# Designing a minibinder against a DUF4258 protein from Actinoalloteichus hoggarensis

The binder covers a mixed surface of this DUF4258 domain-containing protein: a short helix rich in charged residues, the neighbouring strands, and loops bearing aromatic and polar side chains. The 88-residue minibinder meets it with its second and third helices and the loop between them.

Target sequence: MIRHRRGHLVWLETGDPDHAGEAHILRQKRREEFADAAIAEHEIIDVVFHCLRHGRFVGKHKAAEVYEIEIHGRSIRIAITIGDNGFIVTAHPISRKRRLS

Starting binder: SKSPEELAQEIIRFVEENTGSPNLEELAEIFVMMGNSPKVTEENLKLFYDDVMDDVEEEVKDKKLARRIIAMFLPLLLAIIARRRRQQ

Predicted structure:
């Protein structure tokens, strides 16, 4: 559990048979998308929490908050959907060309 | 009535036979896992269902097939919610 940059708590289930949220973020399609953005599988969860702590909020895509961060000299955008209880429902890279609201 | 696990297996078989997509099969499994988590709410599950719809529409080019797969996930969502409500 960590504090979101806007002050409320967010969380992701980890470390036991109930880590459905982590399993969703780390499924093969998402791992491939993160790898294309030069983010290794073992870095993904830390990157997601880094976005929530320190990332620049650049807008929304549907229910997802979109954050821009710099990693390895590259600027990337991560779309993160957070439920009203702070549960991280999904997280994945998103194109800089994607229209935001 | 079918359990969430039985409905997920129906989705997995249908997806395997019609798309061969490991990603879509994995989504059905994850849905059941989320439904079993006491910390996940009904609002969280509905948000996940929206994400499933987006993934299916993006991955499955045949629009009729995509709509069929999405329609199979709705009974799964409802079964998960119904089971959780019975346990409260």
């Amino acid at each position: 559990m960590i504090r979101h940059r806007r002050g409320h708590l967010v969380w992701l289930e980890t470390g036991d048979p109930d880590h459905a949220g982590e399993a969703h973020i780390l499924r093969q399609k998402r791992r491939e998308e993160f790898a294309d953005a030069a983010i290794a599988e073992h870095e993904i969860i830390d990157v997601v929490f880094h976005c929530l702590r320190h990332g620049r909020f650049v807008g929304k895509h549907k229910a997802a908050e979109v954050y821009e961060i710099e990693i390895h000299g590259r600027s990337i955008r991560i779309a993160i959907t957070i439920g009203d209880n702070g549960f991280i429902v999904t997280a994945h890279p998103i194109s800089r060309k994607r229209r935001l609201s | 009535s079918k359990s969430p696990e039985e409905l997920a297996q129906e989705i997995i078989r249908f997806v395997e036979e019609n798309t061969g997509s490991p990603n879509l099969e994995e989504l059905a499994e994850i849905f059941v896992m989320m439904g079993n988590s006491p910390k996940v709410t009904e609002e969280n599950l509905k948000l996940f269902y929206d994400d499933v719809m987006d993934d299916v529409e993006e991955e499955v080019k045949d629009k009729k097939l995509a709509r069929r797969i999405i329609a199979m996930f709705l009974p799964l969502l409802l079964a998960i919610i119904a089971r959780r409500r019975r346990q409260q």

All structures here are computed models, and the binding outcomes are predictions drawn from them, not measurements. Each mutant is made from the running best and compared with it. Replacements are always in the binder.

## E43→Q + E59→D

With E43→Q + E59→D in place, the binder is predicted to bind better. In helix 3, E43 donates its bulk to a contact with target D84 and hydrogen-bonds to that residue's backbone, but brings two negative charges together. Q43 keeps both contacts without the charge. Farther along, E59 has no steady partner, whereas D59 forms a salt bridge with target K29. Either replacement could explain the gain, and both are carried forward.

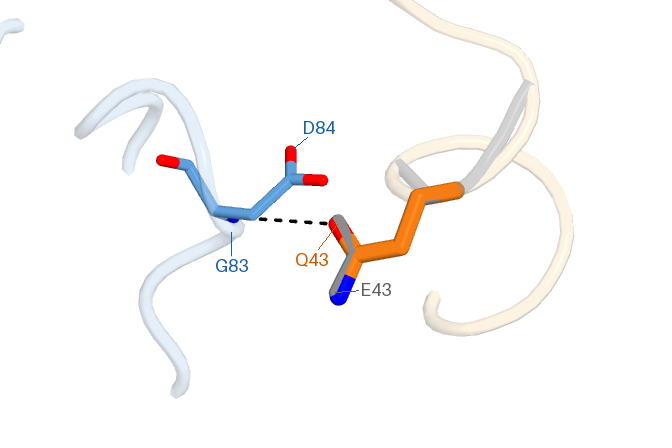
E43→Q beside target G83 and D84, with the old side chain in gray, the new one in orange and target residues in blue. These views use one predicted model apiece and draw its polar contacts as dashes; the text follows the consensus of the predictions, so the two can differ.

## M34→D

On this prediction, M34→D would make binding much weaker. M34, in helix 2, lies against target A20, H24 and F87, while aspartate reaches only A20. Binder M33 also loses its contact with A20. A short, charged side chain probably suits this largely nonpolar patch poorly. M34 stays.

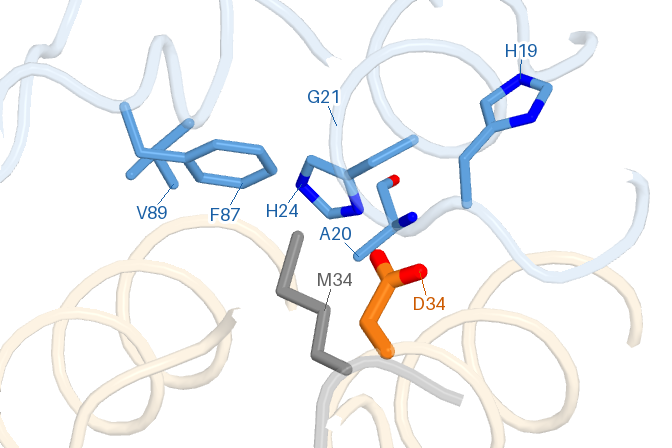
M34→D with target A20, H24, F87 and their neighbours.

## L47→M + F48→Y

With L47→M + F48→Y, binding is expected to decrease relative to the running best. In helix 3, L47 rests on target T81 and V89; methionine keeps V89 but trades T81 for I82 and G83. Y48 meets target H24 as F48 does. Binder D51, a turn away, loses its salt bridges to target R27 and R30, so the cost may be indirect. Neither replacement is kept.

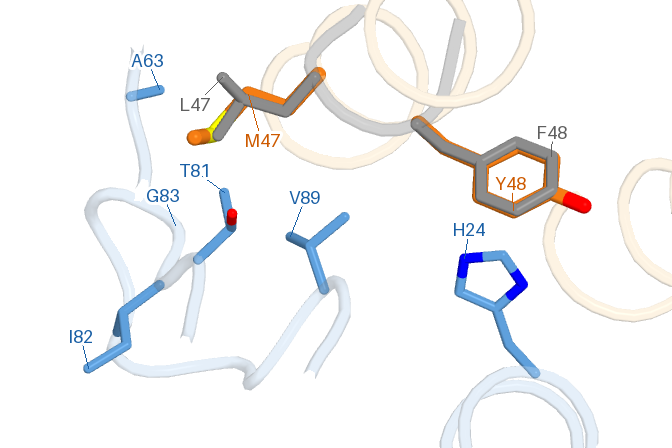
L47→M + F48→Y with target residues including H24, T81, I82, G83 and V89.

## P75→S

For P75→S, the predicted outcome is essentially no change in affinity. The position is in helix 4, and neither proline nor serine makes a lasting contact with the target. The running best stands.

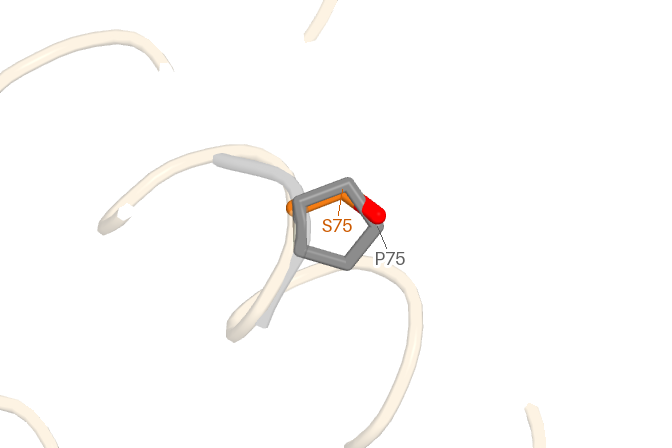
P75→S, with no target residue near enough to be drawn.

## E26→Q + Q43→E + D54→S

Predicted binding strength for E26→Q + Q43→E + D54→S is lower than for the running best. E26, in helix 2, lies against target R27, whereas glutamine only grazes R27 and Q28. E43 puts a negative charge back beside target D84. In helix 3, S54 offers target K62 a hydrogen bond in place of aspartate's salt bridge. All three plausibly worsen the charge match, and all are dropped.

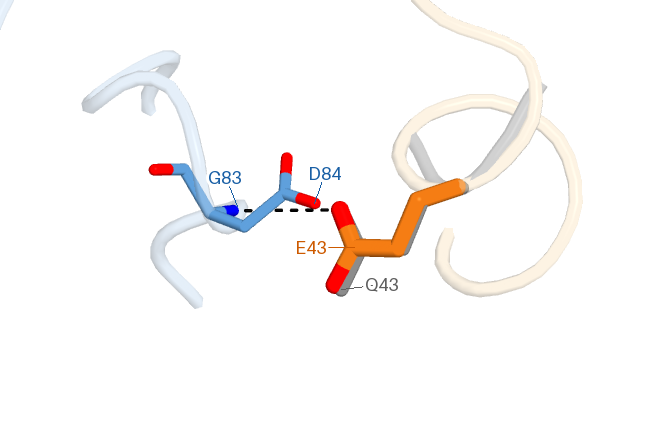
Q43→E beside target G83 and D84.

## F48→H + D54→W

The F48→H + D54→W mutant is predicted to be strongly affinity-reducing. H48 still touches target H24, but with a smaller, more polar ring. W54 leans on target K62 and cannot pair with its charge. Elsewhere, binder M34 loses target H24 and F87, and binder K39 loses target W11. The disturbance seems to spread across the nonpolar contacts, though neither replacement can be singled out. The mutant is set aside.

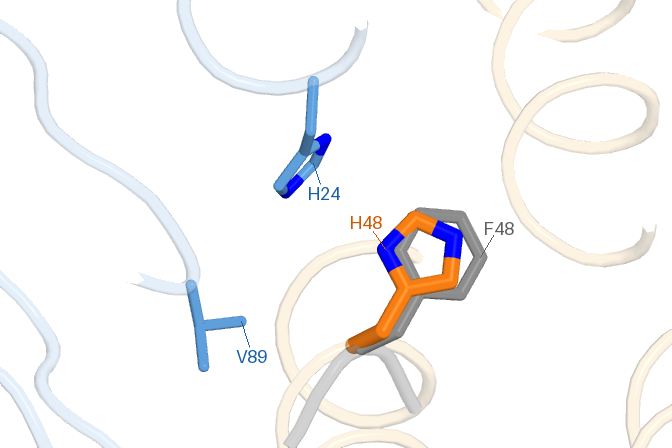
F48→H with target H24 and V89.

## V52→A

With V52→A in place, the binder is predicted to bind about the same. Neither side chain at this helix 3 position steadily contacts the target. Small shifts nearby may cancel: binder E26 gains a hydrogen bond to the backbone of target Q28, while binder D51 loses its salt bridge to target R27. The running best keeps valine.

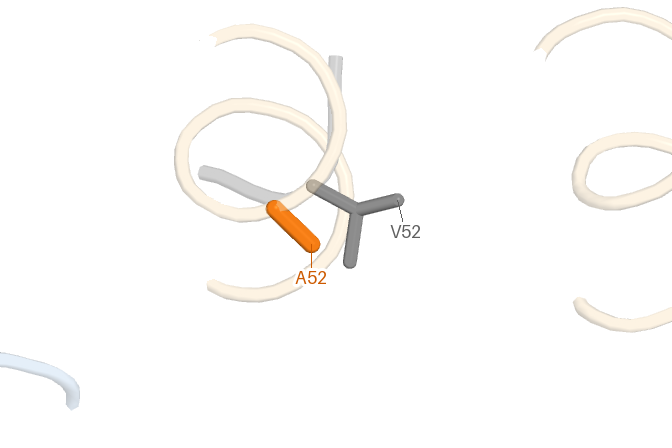
V52→A, with no target residue near enough to be drawn.

## L27→I + D54→S + D55→Y

On this prediction, L27→I + D54→S + D55→Y would weaken binding. In helix 2, isoleucine preserves the contact with target R27, and S54 again gives up the salt bridge to target K62. D55, in helix 3, pairs with target R27, K29 and R30, whereas tyrosine merely rests against K29. Binder E58 loses its bridge to K29 too. Removing two acids from such a basic surface is the likely cost, and nothing is carried forward.

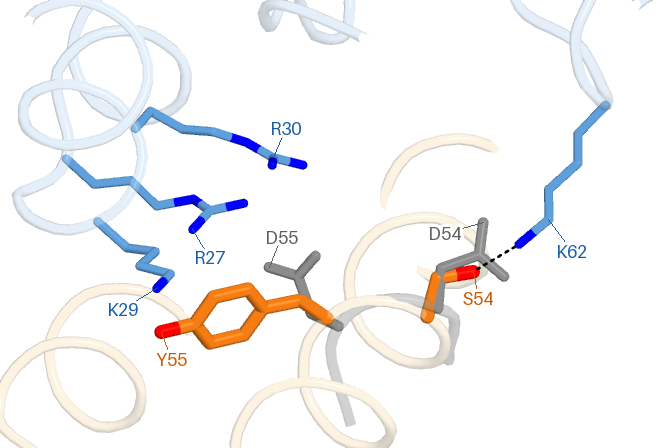
D55→Y and D54→S facing target R27, K29, R30 and K62.

## E26→D + M33→L + D54→Y

Binding of the E26→D + M33→L + D54→Y mutant is expected to fall below that of the running best. The shorter D26 no longer holds on to target R27, while L33, in helix 2, keeps methionine's contact with target A20. Y54 leaves target K62 for H61 and H92. Salt bridges from binder D51 to target R27 and binder E58 to target K29 also disappear. The new aromatic contacts apparently do not make up for these losses, and the running best is unchanged.

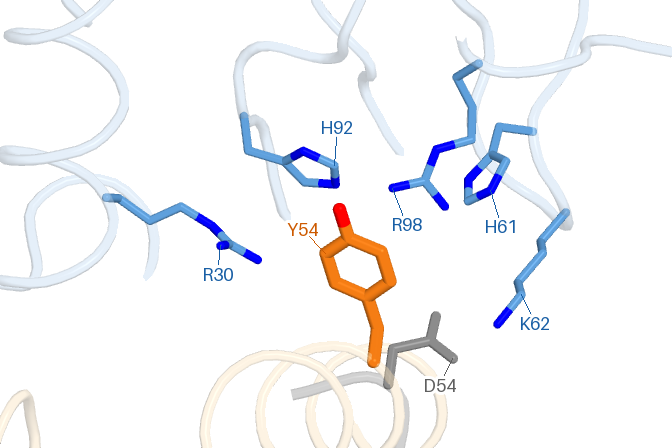
D54→Y with target residues including H61, K62 and H92.

## K39→A + K46→E + P75→S

For K39→A + K46→E + P75→S, the predicted outcome is a gain of affinity. In the loop between helices 2 and 3, K39 lies against target W11. Alanine instead touches target P17 and F87, and the backbone hydrogen bond to target N85 survives. Position 46, in helix 3, and position 75 have no steady target contacts before or after.

P75→S is neutral alone, which points toward the other two. A small side chain may seat the loop better, or swapping a positive charge for a negative one may suit the basic target surface from a distance. All three enter the running best.

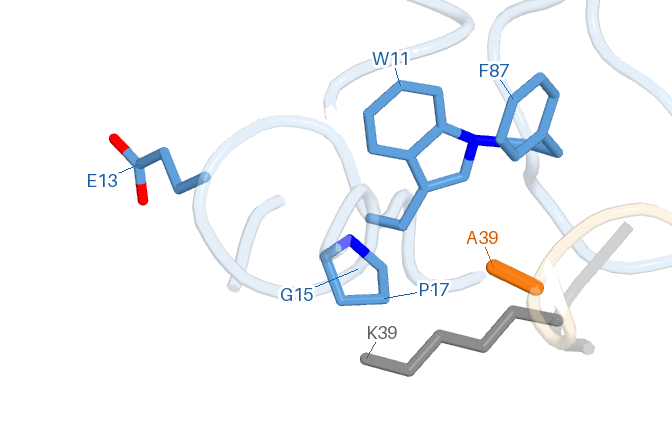
K39→A with target residues including W11, P17 and F87.

## V52→A alongside A39, E46 and S75

In this background, V52→A has a higher predicted binding strength than the running best. Alanine only brushes target R27, but its surroundings shift. Binder F48 gains target V89, and binder N23 exchanges its hydrogen bond to target R27 for one to the K29 backbone, also touching Q28. Binder D55 loses its salt bridge to target K29.

The smaller residue may let the helices settle differently, although the contacts do not clearly explain why it helps only now. A replacement that is neutral in one background can matter in another. A52 is kept.

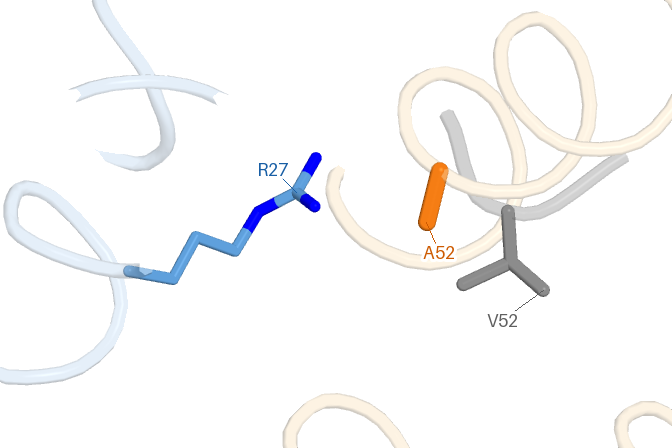
V52→A near target R27.

## T41→Y + D55→N + D59→E

The T41→Y + D55→N + D59→E mutant is predicted to be sharply affinity-reducing. T41, in the loop, makes only glancing contact with target D84 and N85, and tyrosine finds no steady partner. N55 has aspartate's shape without its charge, so salt bridges to target R27 and R30 give way to a hydrogen bond with R27. E59 loses the bridge that D59 makes to target K29. Lost charge pairing is the probable cause, and the mutant is discarded.

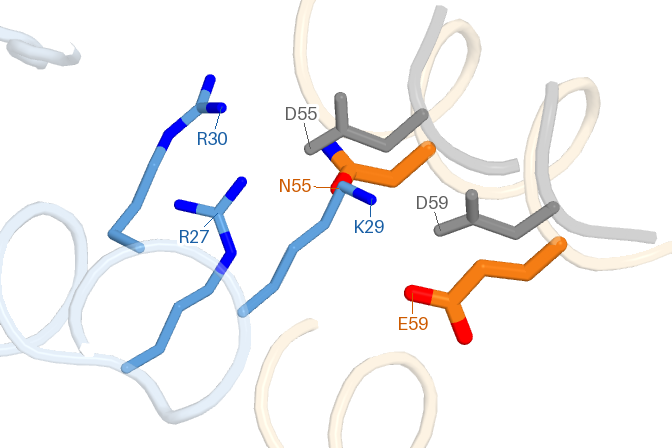
D55→N and D59→E facing target R27, K29 and R30.

## Q43→T + N44→W + A52→D

With Q43→T + N44→W + A52→D in place, the binder is predicted to bind far worse. The model cannot place it reliably, so the new contacts are unknown. In the running best, Q43 hydrogen-bonds to the backbone of target D84, and N44 hydrogen-bonds to target N85 while touching F87. Tryptophan may be too bulky for that site, but the shorter T43 or charged D52 could also contribute. None is kept.

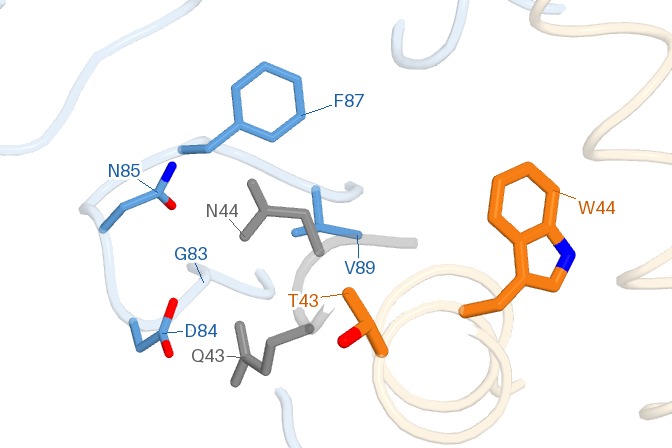
N44→W and Q43→T, laid onto the earlier design's pose, near target D84, N85 and F87.

## L47→V + F48→P

On this prediction, L47→V + F48→P would greatly weaken binding, and again no trustworthy bound arrangement emerges. L47 and F48 together cover target T81, V89 and H24. Valine has less reach than leucine, while proline removes the aromatic ring and a backbone hydrogen-bond donor, probably distorting helix 3. Both original residues stay.

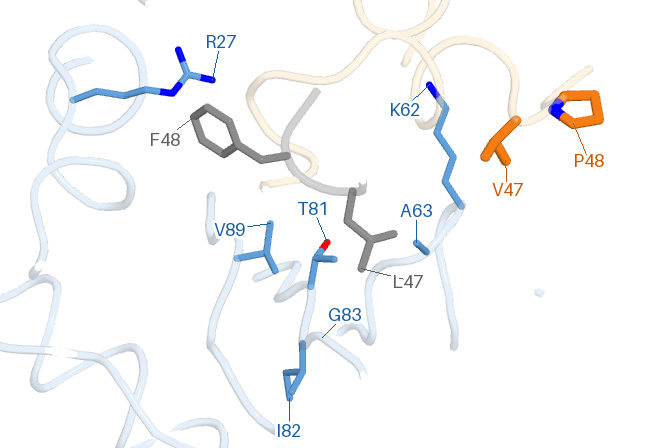
F48→P and L47→V, laid onto the earlier design's pose, near target residues including T81 and V89.

## M34→N

With M34→N, binding is expected to decrease relative to the running best. Methionine here presses on target H24, whereas asparagine only skims A20 and H24. Since both aspartate and neutral asparagine do worse, charge alone is unlikely to be the problem: the site seems to need a longer, nonpolar side chain. M34 is retained.

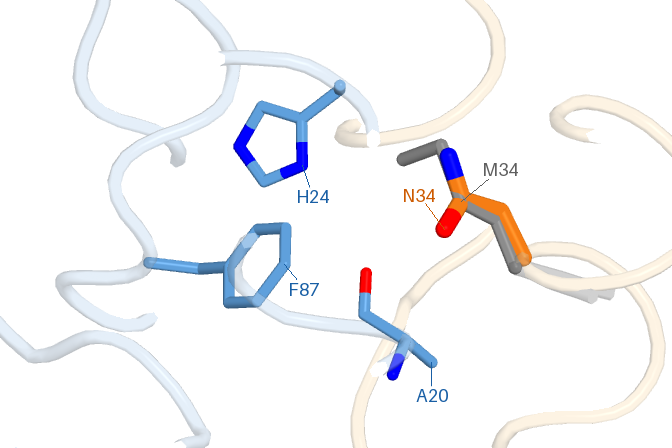
M34→N with target A20, H24 and F87.

## E26→K + A39→G + D51→E

For E26→K + A39→G + D51→E, the predicted outcome is a loss of affinity. E26 touches target R27 and hydrogen-bonds to the Q28 backbone; lysine does neither, perhaps repelled by the basic surface. A39, which now rests on target W11, loses that contact as glycine but keeps its backbone bond to target N85. The longer E51 hydrogen-bonds to target T81 and T90 at the expense of the salt bridge to R30. Any of these could contribute, and none is carried forward.

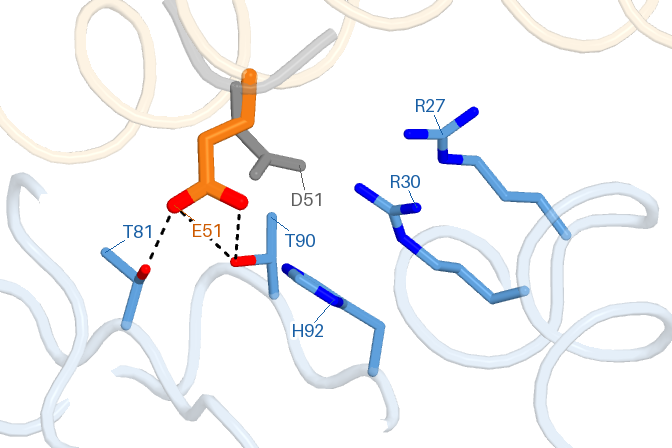
D51→E with target residues including R30, T81 and T90.

## The resulting design

The best design overall carries K39→A + E43→Q + K46→E + V52→A + E59→D + P75→S. It is predicted to bind far better than the starting binder, with a confidently modelled interface.

Final binder: SKSPEELAQEIIRFVEENTGSPNLEELAEIFVMMGNSPAVTEQNLELFYDDAMDDVEEDVKDKKLARRIIAMFLSLLLAIIARRRRQQ

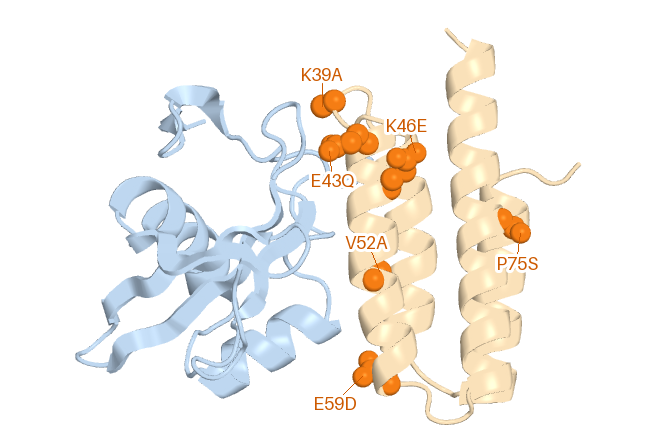
The final complex, with the target in pale blue, the binder in pale orange and side chains that differ from the start as orange spheres.

## What this target wants from a binder

The predictions favor acidic side chains facing the target's basic residues: binder D51 against R30, D54 against K62, D55 against R27 and R30, and D59 against K29, with E26 lying along R27. Length appears to matter too, since aspartate at 26 and glutamate at 51 or 59 each lose a contact. Beside the target's acidic D84, neutral Q43 is preferred. These preferences all come from combined replacements, so their individual weights are uncertain.

They also favor nonpolar coverage of target A20, H24, T81, F87 and V89 by binder I30, M33, M34, V40, L47 and F48. The evidence is most direct for the long, nonpolar M34. Target N85 takes hydrogen bonds from binder N44 and the backbone at 39. Alanine suits position 39 and, in the final background, position 52.

The models argue against short polar residues at 34, loss of the acids at 54 and 55, and positive charge at 26. Bulk at 44 and proline within helix 3 are also best avoided, as each appears in a mutant with no reliable predicted binding pose.